# A nanobody against the PhiRv1 phage protein

The target is the PhiRv1 phage protein from Mycobacteriaceae: MPVLSHEARHHRARVAALSRDRGSDDPELTQAQDDLRNAMLRERAKKIVDDWAPLTDQQRQDIAAILLTGSSRGSGDAA

The starting binder is a 122-residue nanobody: DVQLVESGGGSVQAGGSLRLSCAASGRTDSIVLMAWFRQAPGKEREFVVAINVDSGLTSYADSVKGRFTISVDNAKDTVYLQMNSLKPEDTAVYYCAAVTLDEETGDFKSYWGLGTQVTVSS

Modelled complex:
């Protein structure tokens, strides 16, 4: 089974490249780190939902989506 | 860890209402989602409703839409299920569930209560 999704691997590569060339406060690096975190959380949310109880496919999608909404707190607008 | 205690179950005639409560204790600040499931005798446990405790977003099973309403208190440690227009088919043990997120590891974990009986008679 794959360890990371295709999406998560993409963002991990972005973080690595930007980390070489940018400071830790750089907005583009921060965005790449958030994208990686969110991609990993999506994969883990799918796992918890799949293990939870008998659910329809639509219920799995809906619950995974609502599970992730609050955990994206770092994606708020910068001032 | 999180402990969940349900209350508010009982018997009611069809068409009636009940309000269930689920109180969470322990590491409740890690809870990101709370939910209700139910299990009738001889059937699999089925999903009823979930709420993201931070955003307030909800998802209801089709069988309860328009009749059941979930809410959460300001402390984010108690969830309520208002059940209106109850039918005999709603008879079940109702279980509270919670999902926590460990911010350091990114791990989700789930927890279950022991359940509360709801009986709806014709």
């Amino acid at each position: 089974m794959p360890v990371l999704s295709h999406e998560a691997r993409h963002h991990r590569a972005r973080v690595a490249a930007l980390s070489r060339d940018r400071g830790s406060d750089d907005p583009e690096l921060t965005q790449a780190q958030d994208d990686l975190r969110n991609a990993m959380l999506r994969e883990r949310a799918k796992k918890i939902v799949d293990d939870w109880a008998p659910l329809t496919d639509q219920q799995r999608q809906d619950i995974a989506a609502i599970l992730l909404t609050g955990s994206s707190r770092g994606s708020g607008d910068a001032a | 860890d999180v402990q969940l205690v349900e209350s508010g179950g009982g018997s009611v005639q069809a068409g009636g209402s009940l309000r269930l409560s689920c109180a969470a204790s322990g590491r409740t600040d890690s809870i990101v989602l709370m939910a209700w499931f139910r299990q009738a005798p001889g059937k699999e446990r089925e999903f009823v409703v979930a709420i993201n405790v931070d955003s307030g977003l909800t998802s209801y099973a089709d069988s309860v839409k328009g009749r059941f309403t979930i809410s959460v208190d300001n402390a984010k440690d108690t969830v309520y299920l208002q059940m209106n227009s109850l039918k005999p088919e709603d008879t079940a043990v109702y279980y509270c569930a919670a999902v926590t997120l460990d911010e350091e590891t990114g791990d989700f974990k789930s927890y279950w209560g022991l359940g509360t009986q709801v009986t709806v008679s014709s």

The site is mostly helical. The nanobody's CDR3 lies along the target's Arg37 to Ile48, CDR1 and framework residues gather around the target's Trp52, and CDR2 meets its Ile66 and Thr69. Numbering is sequential along each chain, with no antibody scheme applied.

All structures and effects of mutation here are computed predictions, not measurements. Each mutant is built on the incumbent, the best design so far, and compared with it.

## CDR1 and the hydrophobic patch

The L33R mutant shows greatly reduced predicted binding. The binder's Leu33 rests against the target's Trp52, Ile66 and Leu67, whereas the arginine cannot be placed with confidence. Burying a charge among these nonpolar side chains is probably too costly, and leucine stays.

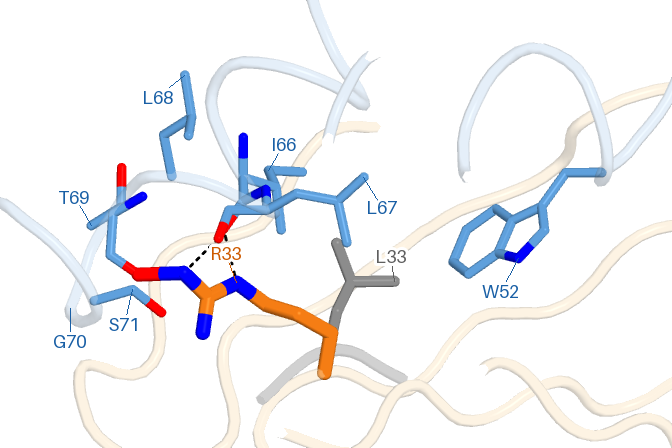
L33R beside the target's Trp52, Ile66 and Leu67, with the old side chain in gray, the new one in orange and target residues in blue. The close-ups each come from a single predicted structure, whose polar contacts are dashed; the discussion ignores those that don't recur across predictions.

## CDR3 along the target's helix

For T105E, modelled binding holds steady. Threonine and glutamate both hydrogen-bond to the target's Arg44 through their backbone, which may explain why the side chain matters little. The binder's Asp107 gains contact with Arg44 while its Leu57 loses the target's Thr69. The incumbent stands.

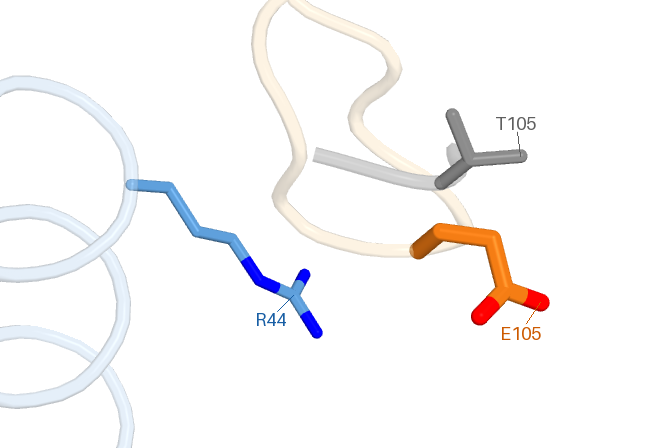
T105E next to the target's Arg44.

Next comes E103I, and predicted binding is about the same. The binder's Glu103 forms a salt bridge with the target's Arg37, while isoleucine finds no lasting partner. The bridge seems to be worth little, as is common when water competes for both charges.

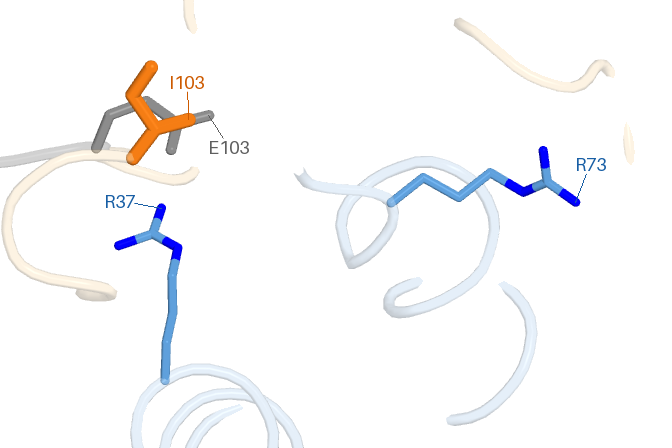
E103I with the target's Arg37 and Arg73.

With E103F, the computed hold on the target is again essentially unchanged. The ring also gives up the salt bridge without settling on the target, so extra hydrophobic bulk apparently has nothing to cover here. Glu103 is retained.

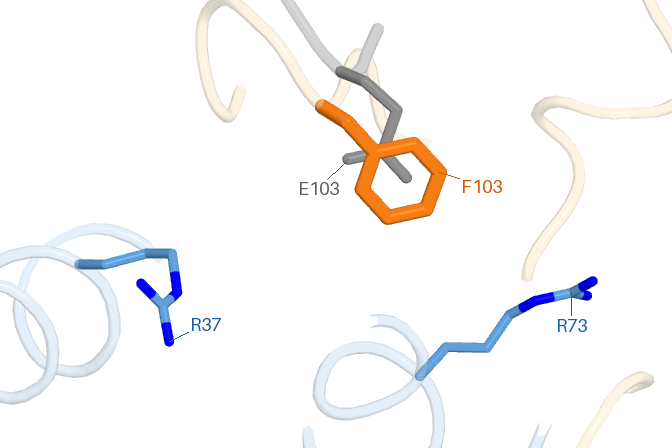
E103F with the target's Arg37 and Arg73.

The S110R mutant shows improved predicted binding. The binder's serine only grazes the target's Ile48 and Trp52. Arginine lies against these and Asp51, and hydrogen-bonds to the backbone of Ile48 and Asp51. Its length probably helps, offering a nonpolar stalk for packing and a tip that donates to carbonyls. The binder's Asn52 also gains a hydrogen bond to the backbone of the target's Thr69. This becomes the incumbent.

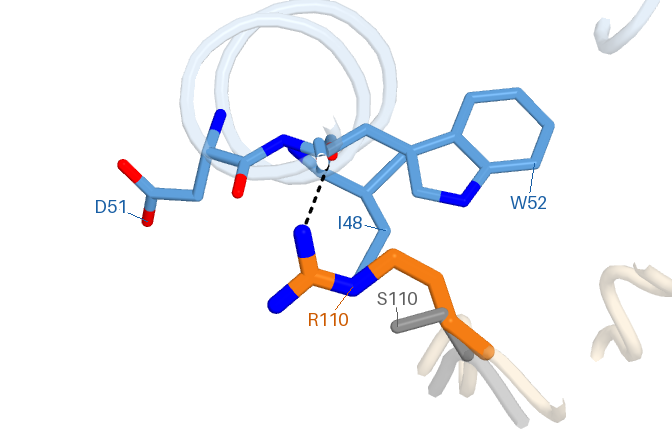
S110R with the target's Ile48, Asp51 and Trp52.

For G106L, modelled binding improves. Glycine offers just a backbone hydrogen bond to the target's Arg44. Leucine preserves it and adds packing against the target's Arg37, Met40 and Leu41, plausibly covering a greasy stretch of helix that glycine leaves bare. The binder's Asn52 also settles against the target's Ile66. Leu106 is carried forward alongside Arg110.

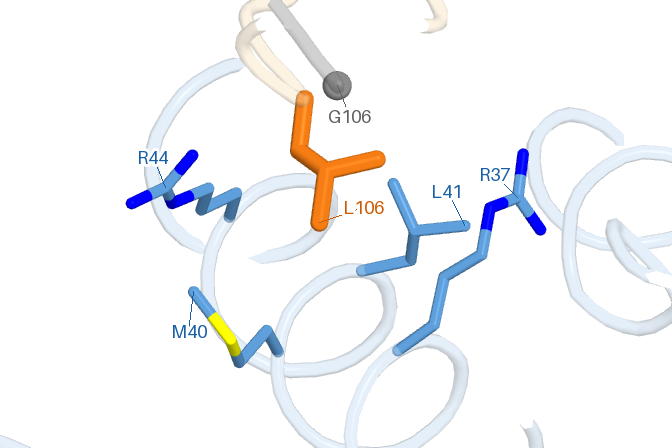
G106L with the target's Arg37, Met40, Leu41 and Arg44.

## CDR2 and the neighbouring loops

The mutation A50I leaves predicted binding about where it was. Alanine hardly reaches the target's Ile66, while isoleucine packs against both Ile63 and Ile66. However, the binder's Leu33 and Asn52 lose their packing on Ile66, and its Ser55 leaves the target's Thr69. The larger side chain seems merely to trade contacts with its neighbours, and Ala50 stays.

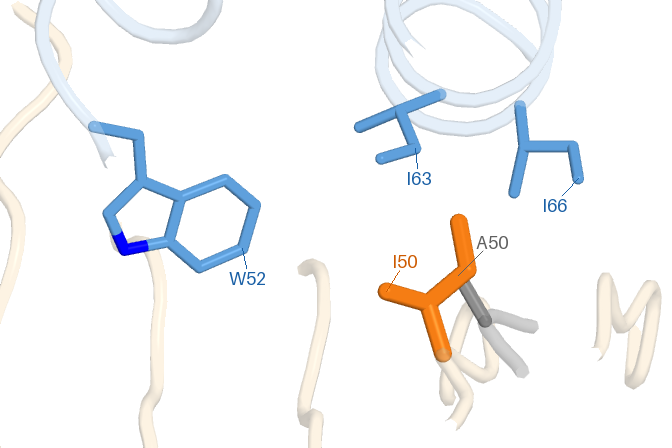
A50I with the target's Trp52, Ile63 and Ile66.

With L33G, L57F and L106Q together, the computed hold loosens sharply. Gly33 gives up the target's Trp52 and Ile66 and only brushes Leu67. Phe57 keeps the target's Ile66 but loses Thr69. Gln106 retains the backbone bond to Arg44 without leucine's packing. The binder's Ser59 gains a hydrogen bond to the target's Asp62, but other contacts with the target's Leu55 and Thr69 disappear. Lost nonpolar contact is the likely cause, though no single mutation can be blamed, and none is kept.

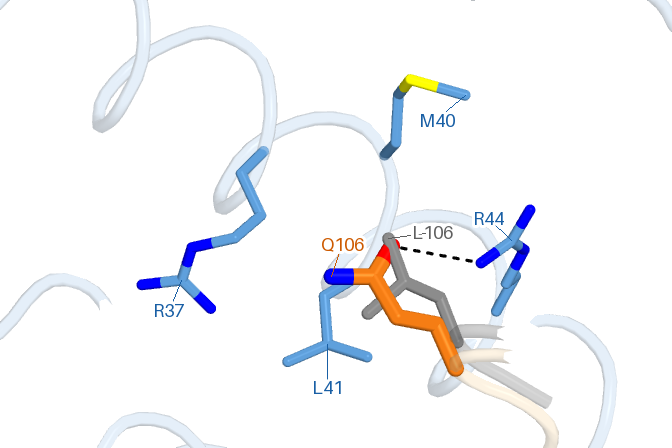
L106Q, one of this mutant's changes, with the target's Arg37, Met40, Leu41 and Arg44.

The S59L mutant shows essentially unchanged predicted binding. Serine sits at the fringe of the target's Asp62 and Ile66, and leucine packs against Asp62 and Ile63. Meanwhile the binder's Leu33 loses Ile66 and its Ser55 loses Thr69, so gains and losses may again cancel. The incumbent stands.

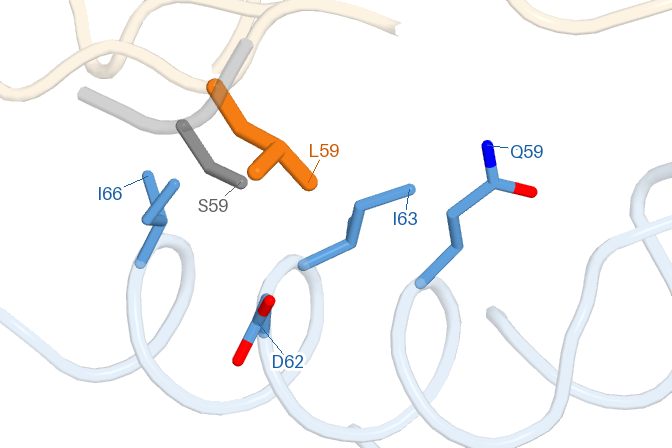
S59L with the target's Gln59, Asp62, Ile63 and Ile66.

## The base of CDR3

For R110Q, modelled binding deteriorates. Glutamine still lies against the target's Ile48 and Trp52, and hydrogen-bonds to Trp52, but it loses Asp51 and arginine's bonds to the target backbone. The shorter, neutral side chain presumably cannot replace those interactions, so Arg110 stays.

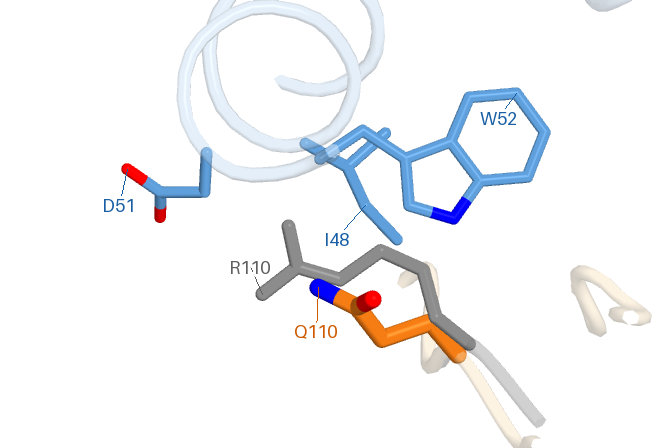
R110Q with the target's Ile48, Asp51 and Trp52.

Next, V99I, K109S and R110S arrive together, and predicted binding improves. Ile99 keeps valine's contacts with the target's Trp52 and Leu67 and extends to Ile48. Position 109 only skims Ile48 as either lysine or serine, and Ser110 surrenders arginine's hydrogen bonds and close packing. Elsewhere, the binder's Val32 gains the target's Leu67 and its Trp112 gains Ala53, while its Asn52 stops packing on Ile66. A snugger hydrophobic centre may outweigh the lost arginine, although this mutant alone cannot apportion credit. It becomes the incumbent, with Leu106 retained.

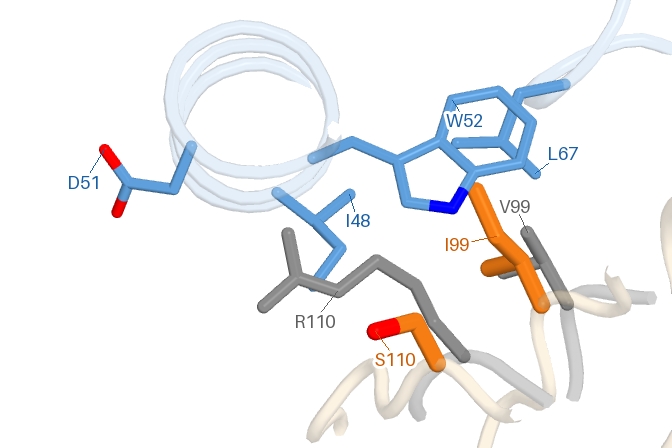
R110S and V99I with the target's Ile48, Asp51, Trp52 and Leu67.

## The central patch and its rim

With L33Y, A50F and L106D, the computed hold loosens greatly. Tyr33 keeps the target's Leu67 and hydrogen-bonds to the backbone of Leu68, but leaves Trp52 and Ile66. Phe50 now covers those residues, along with Ile63 and Leu67. Asp106 forms a salt bridge with the target's Arg37 and keeps Leu41 and Arg44, but loses Met40. CDR1 gains backbone bonds to the target's Arg73, yet the binder's Val32 and Ile99 lose Leu67 and its Phe37 loses Leu55. The rings may crowd the centre, or the aspartate may suit its nonpolar neighbours poorly. The set is dropped.

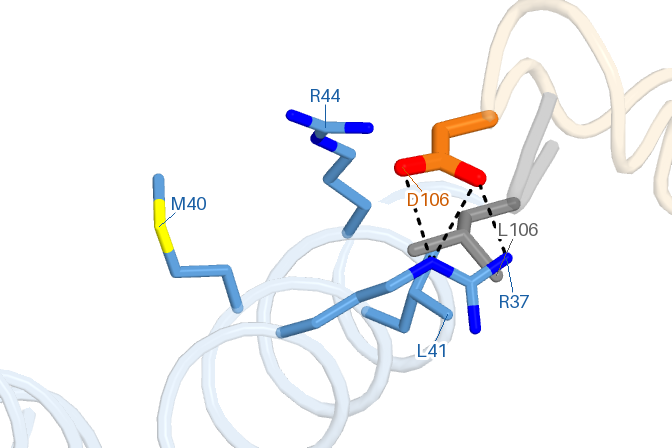
L106D, one of this mutant's changes, with the target's Arg37, Met40, Leu41 and Arg44.

The S59D, L106F and S110G mutant shows much weaker predicted binding. Asp59 brings a negative charge up against the target's Asp62, where serine barely made contact. Phe106 reaches the same target residues as leucine, Gly110 loses a faint touch on Trp52, and the binder's Val32 leaves Leu67. Charge repulsion is the obvious suspect, but the ring's bulk or glycine's flexibility could contribute. The incumbent stands.

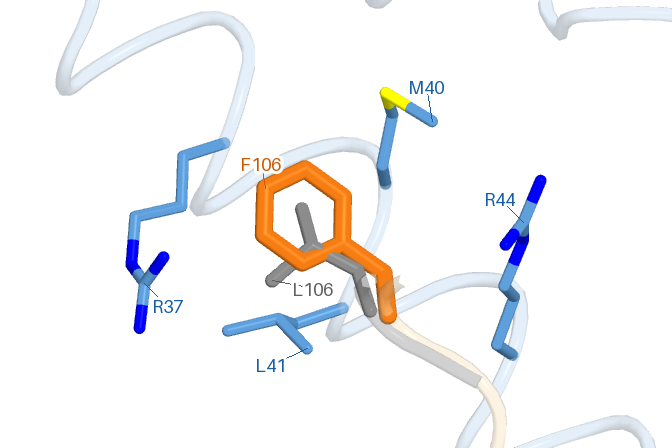
L106F, one of this mutant's changes, with the target's Arg37, Met40, Leu41 and Arg44.

For A35L, L57I and F108Y together, modelled binding deteriorates steeply. Each keeps its predecessor's target partners: Trp52 for Leu35, Ile66 and Thr69 for Ile57, and Leu41, Arg44, Ala45, Ile48 and Leu67 for Tyr108. The binder's Ser110 moves onto Trp52 as its Leu33 loses that contact, and its Asn52 loses the bond to Thr69. These shifts hardly explain so large a drop. Crowding at 35 or a buried hydroxyl at 108 might, and none of the mutations is kept.

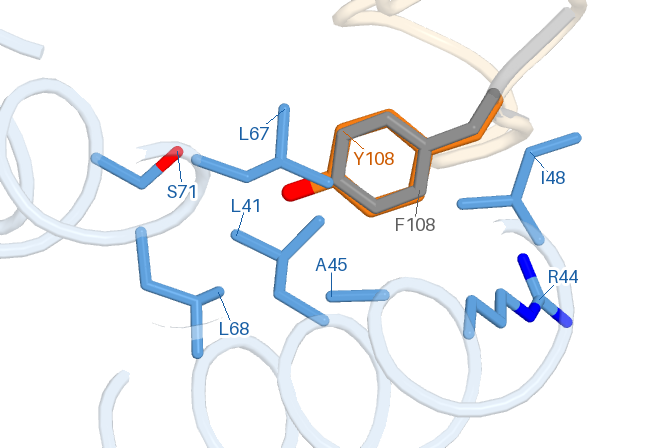
F108Y, one of this mutant's changes, with the target's Leu41, Arg44, Ala45, Ile48 and Leu67.

The reversion I99V worsens predicted binding. Valine still meets the target's Trp52 and Leu67 but falls short of Ile48, and the binder's Val32 loses Leu67. This isolates position 99 and suggests that isoleucine's extra carbon contributed to the earlier combined gain. Ile99 stays.

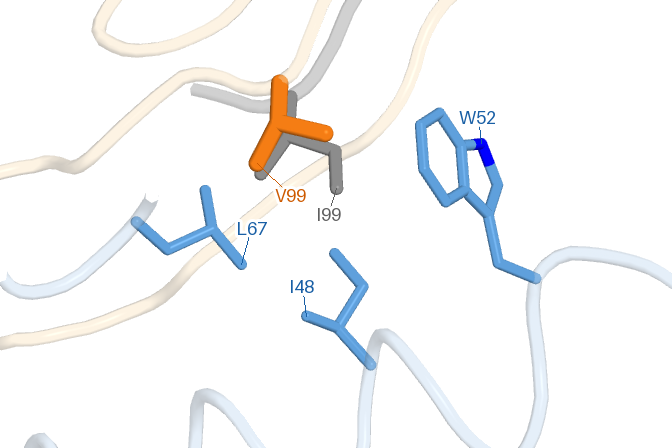
I99V with the target's Ile48, Trp52 and Leu67.

With S59R, D107N and F108I, the computed hold loosens markedly. Arg59 gains a salt bridge with the target's Asp62 and packs on Ile66, but Asn107 loses aspartate's salt bridge with Arg44. Ile108 keeps the target's Leu41, Arg44 and Ile48 while losing Ala45 and Leu67. The binder's Ser110 gains Trp52, its Asn52 loses the bond to Thr69, and its Trp112 leaves Ala53. The new charge pair apparently cannot offset these losses, whose separate costs are unknown. The incumbent stands.

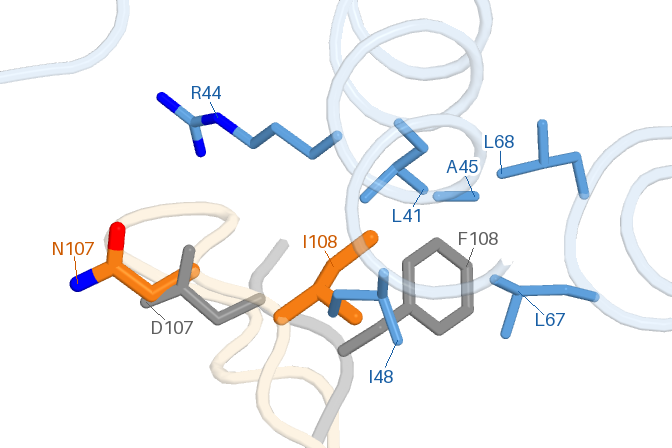
F108I and D107N with the target's Leu41, Arg44, Ala45, Ile48 and Leu67.

## What the target wants

The best design overall differs from the start by V99I, G106L and K109S. Its predicted binding is far better, and its interface is modelled with moderate confidence.

Its sequence is: DVQLVESGGGSVQAGGSLRLSCAASGRTDSIVLMAWFRQAPGKEREFVVAINVDSGLTSYADSVKGRFTISVDNAKDTVYLQMNSLKPEDTAVYYCAAITLDEETLDFSSYWGLGTQVTVSS

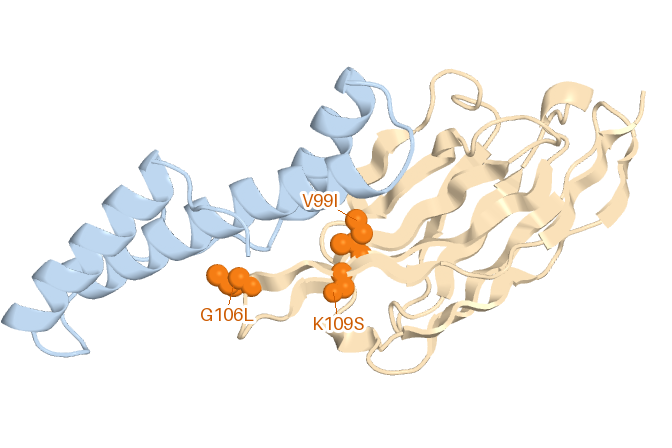
The final complex, with the target in pale blue, the binder in pale orange and side chains that differ from the start as orange spheres.

The predictions favor closely fitted nonpolar side chains over the target's Ile48, Trp52, Ile66 and Leu67. On the binder, that means leucine at 33 and isoleucine at 99, supported by Ala35, Phe37, Phe47, Leu57, Phe108 and Trp112. Leucine at 106 suits the target's Met40 and Leu41. Ala35, Leu57 and Phe108 were changed only in combinations, so their individual importance is less certain.

Around this centre, the favored design keeps backbone hydrogen bonds from the binder's 105 and 106 to the target's Arg44, a salt bridge from Asp107 to that arginine, and bonds from Asn52 to the target backbone. Arginine at 110 helps in an earlier background, though the best design does without it. Positions 103 and 105 tolerate the changes tried, and extra aliphatic bulk at 50 or 59 brings no net gain.

Above all, the predictions argue against arginine at 33. More tentatively, they disfavor an acid facing the target's Asp62, polar residues at 106, and added bulk that pushes neighbours off the hydrophobic patch.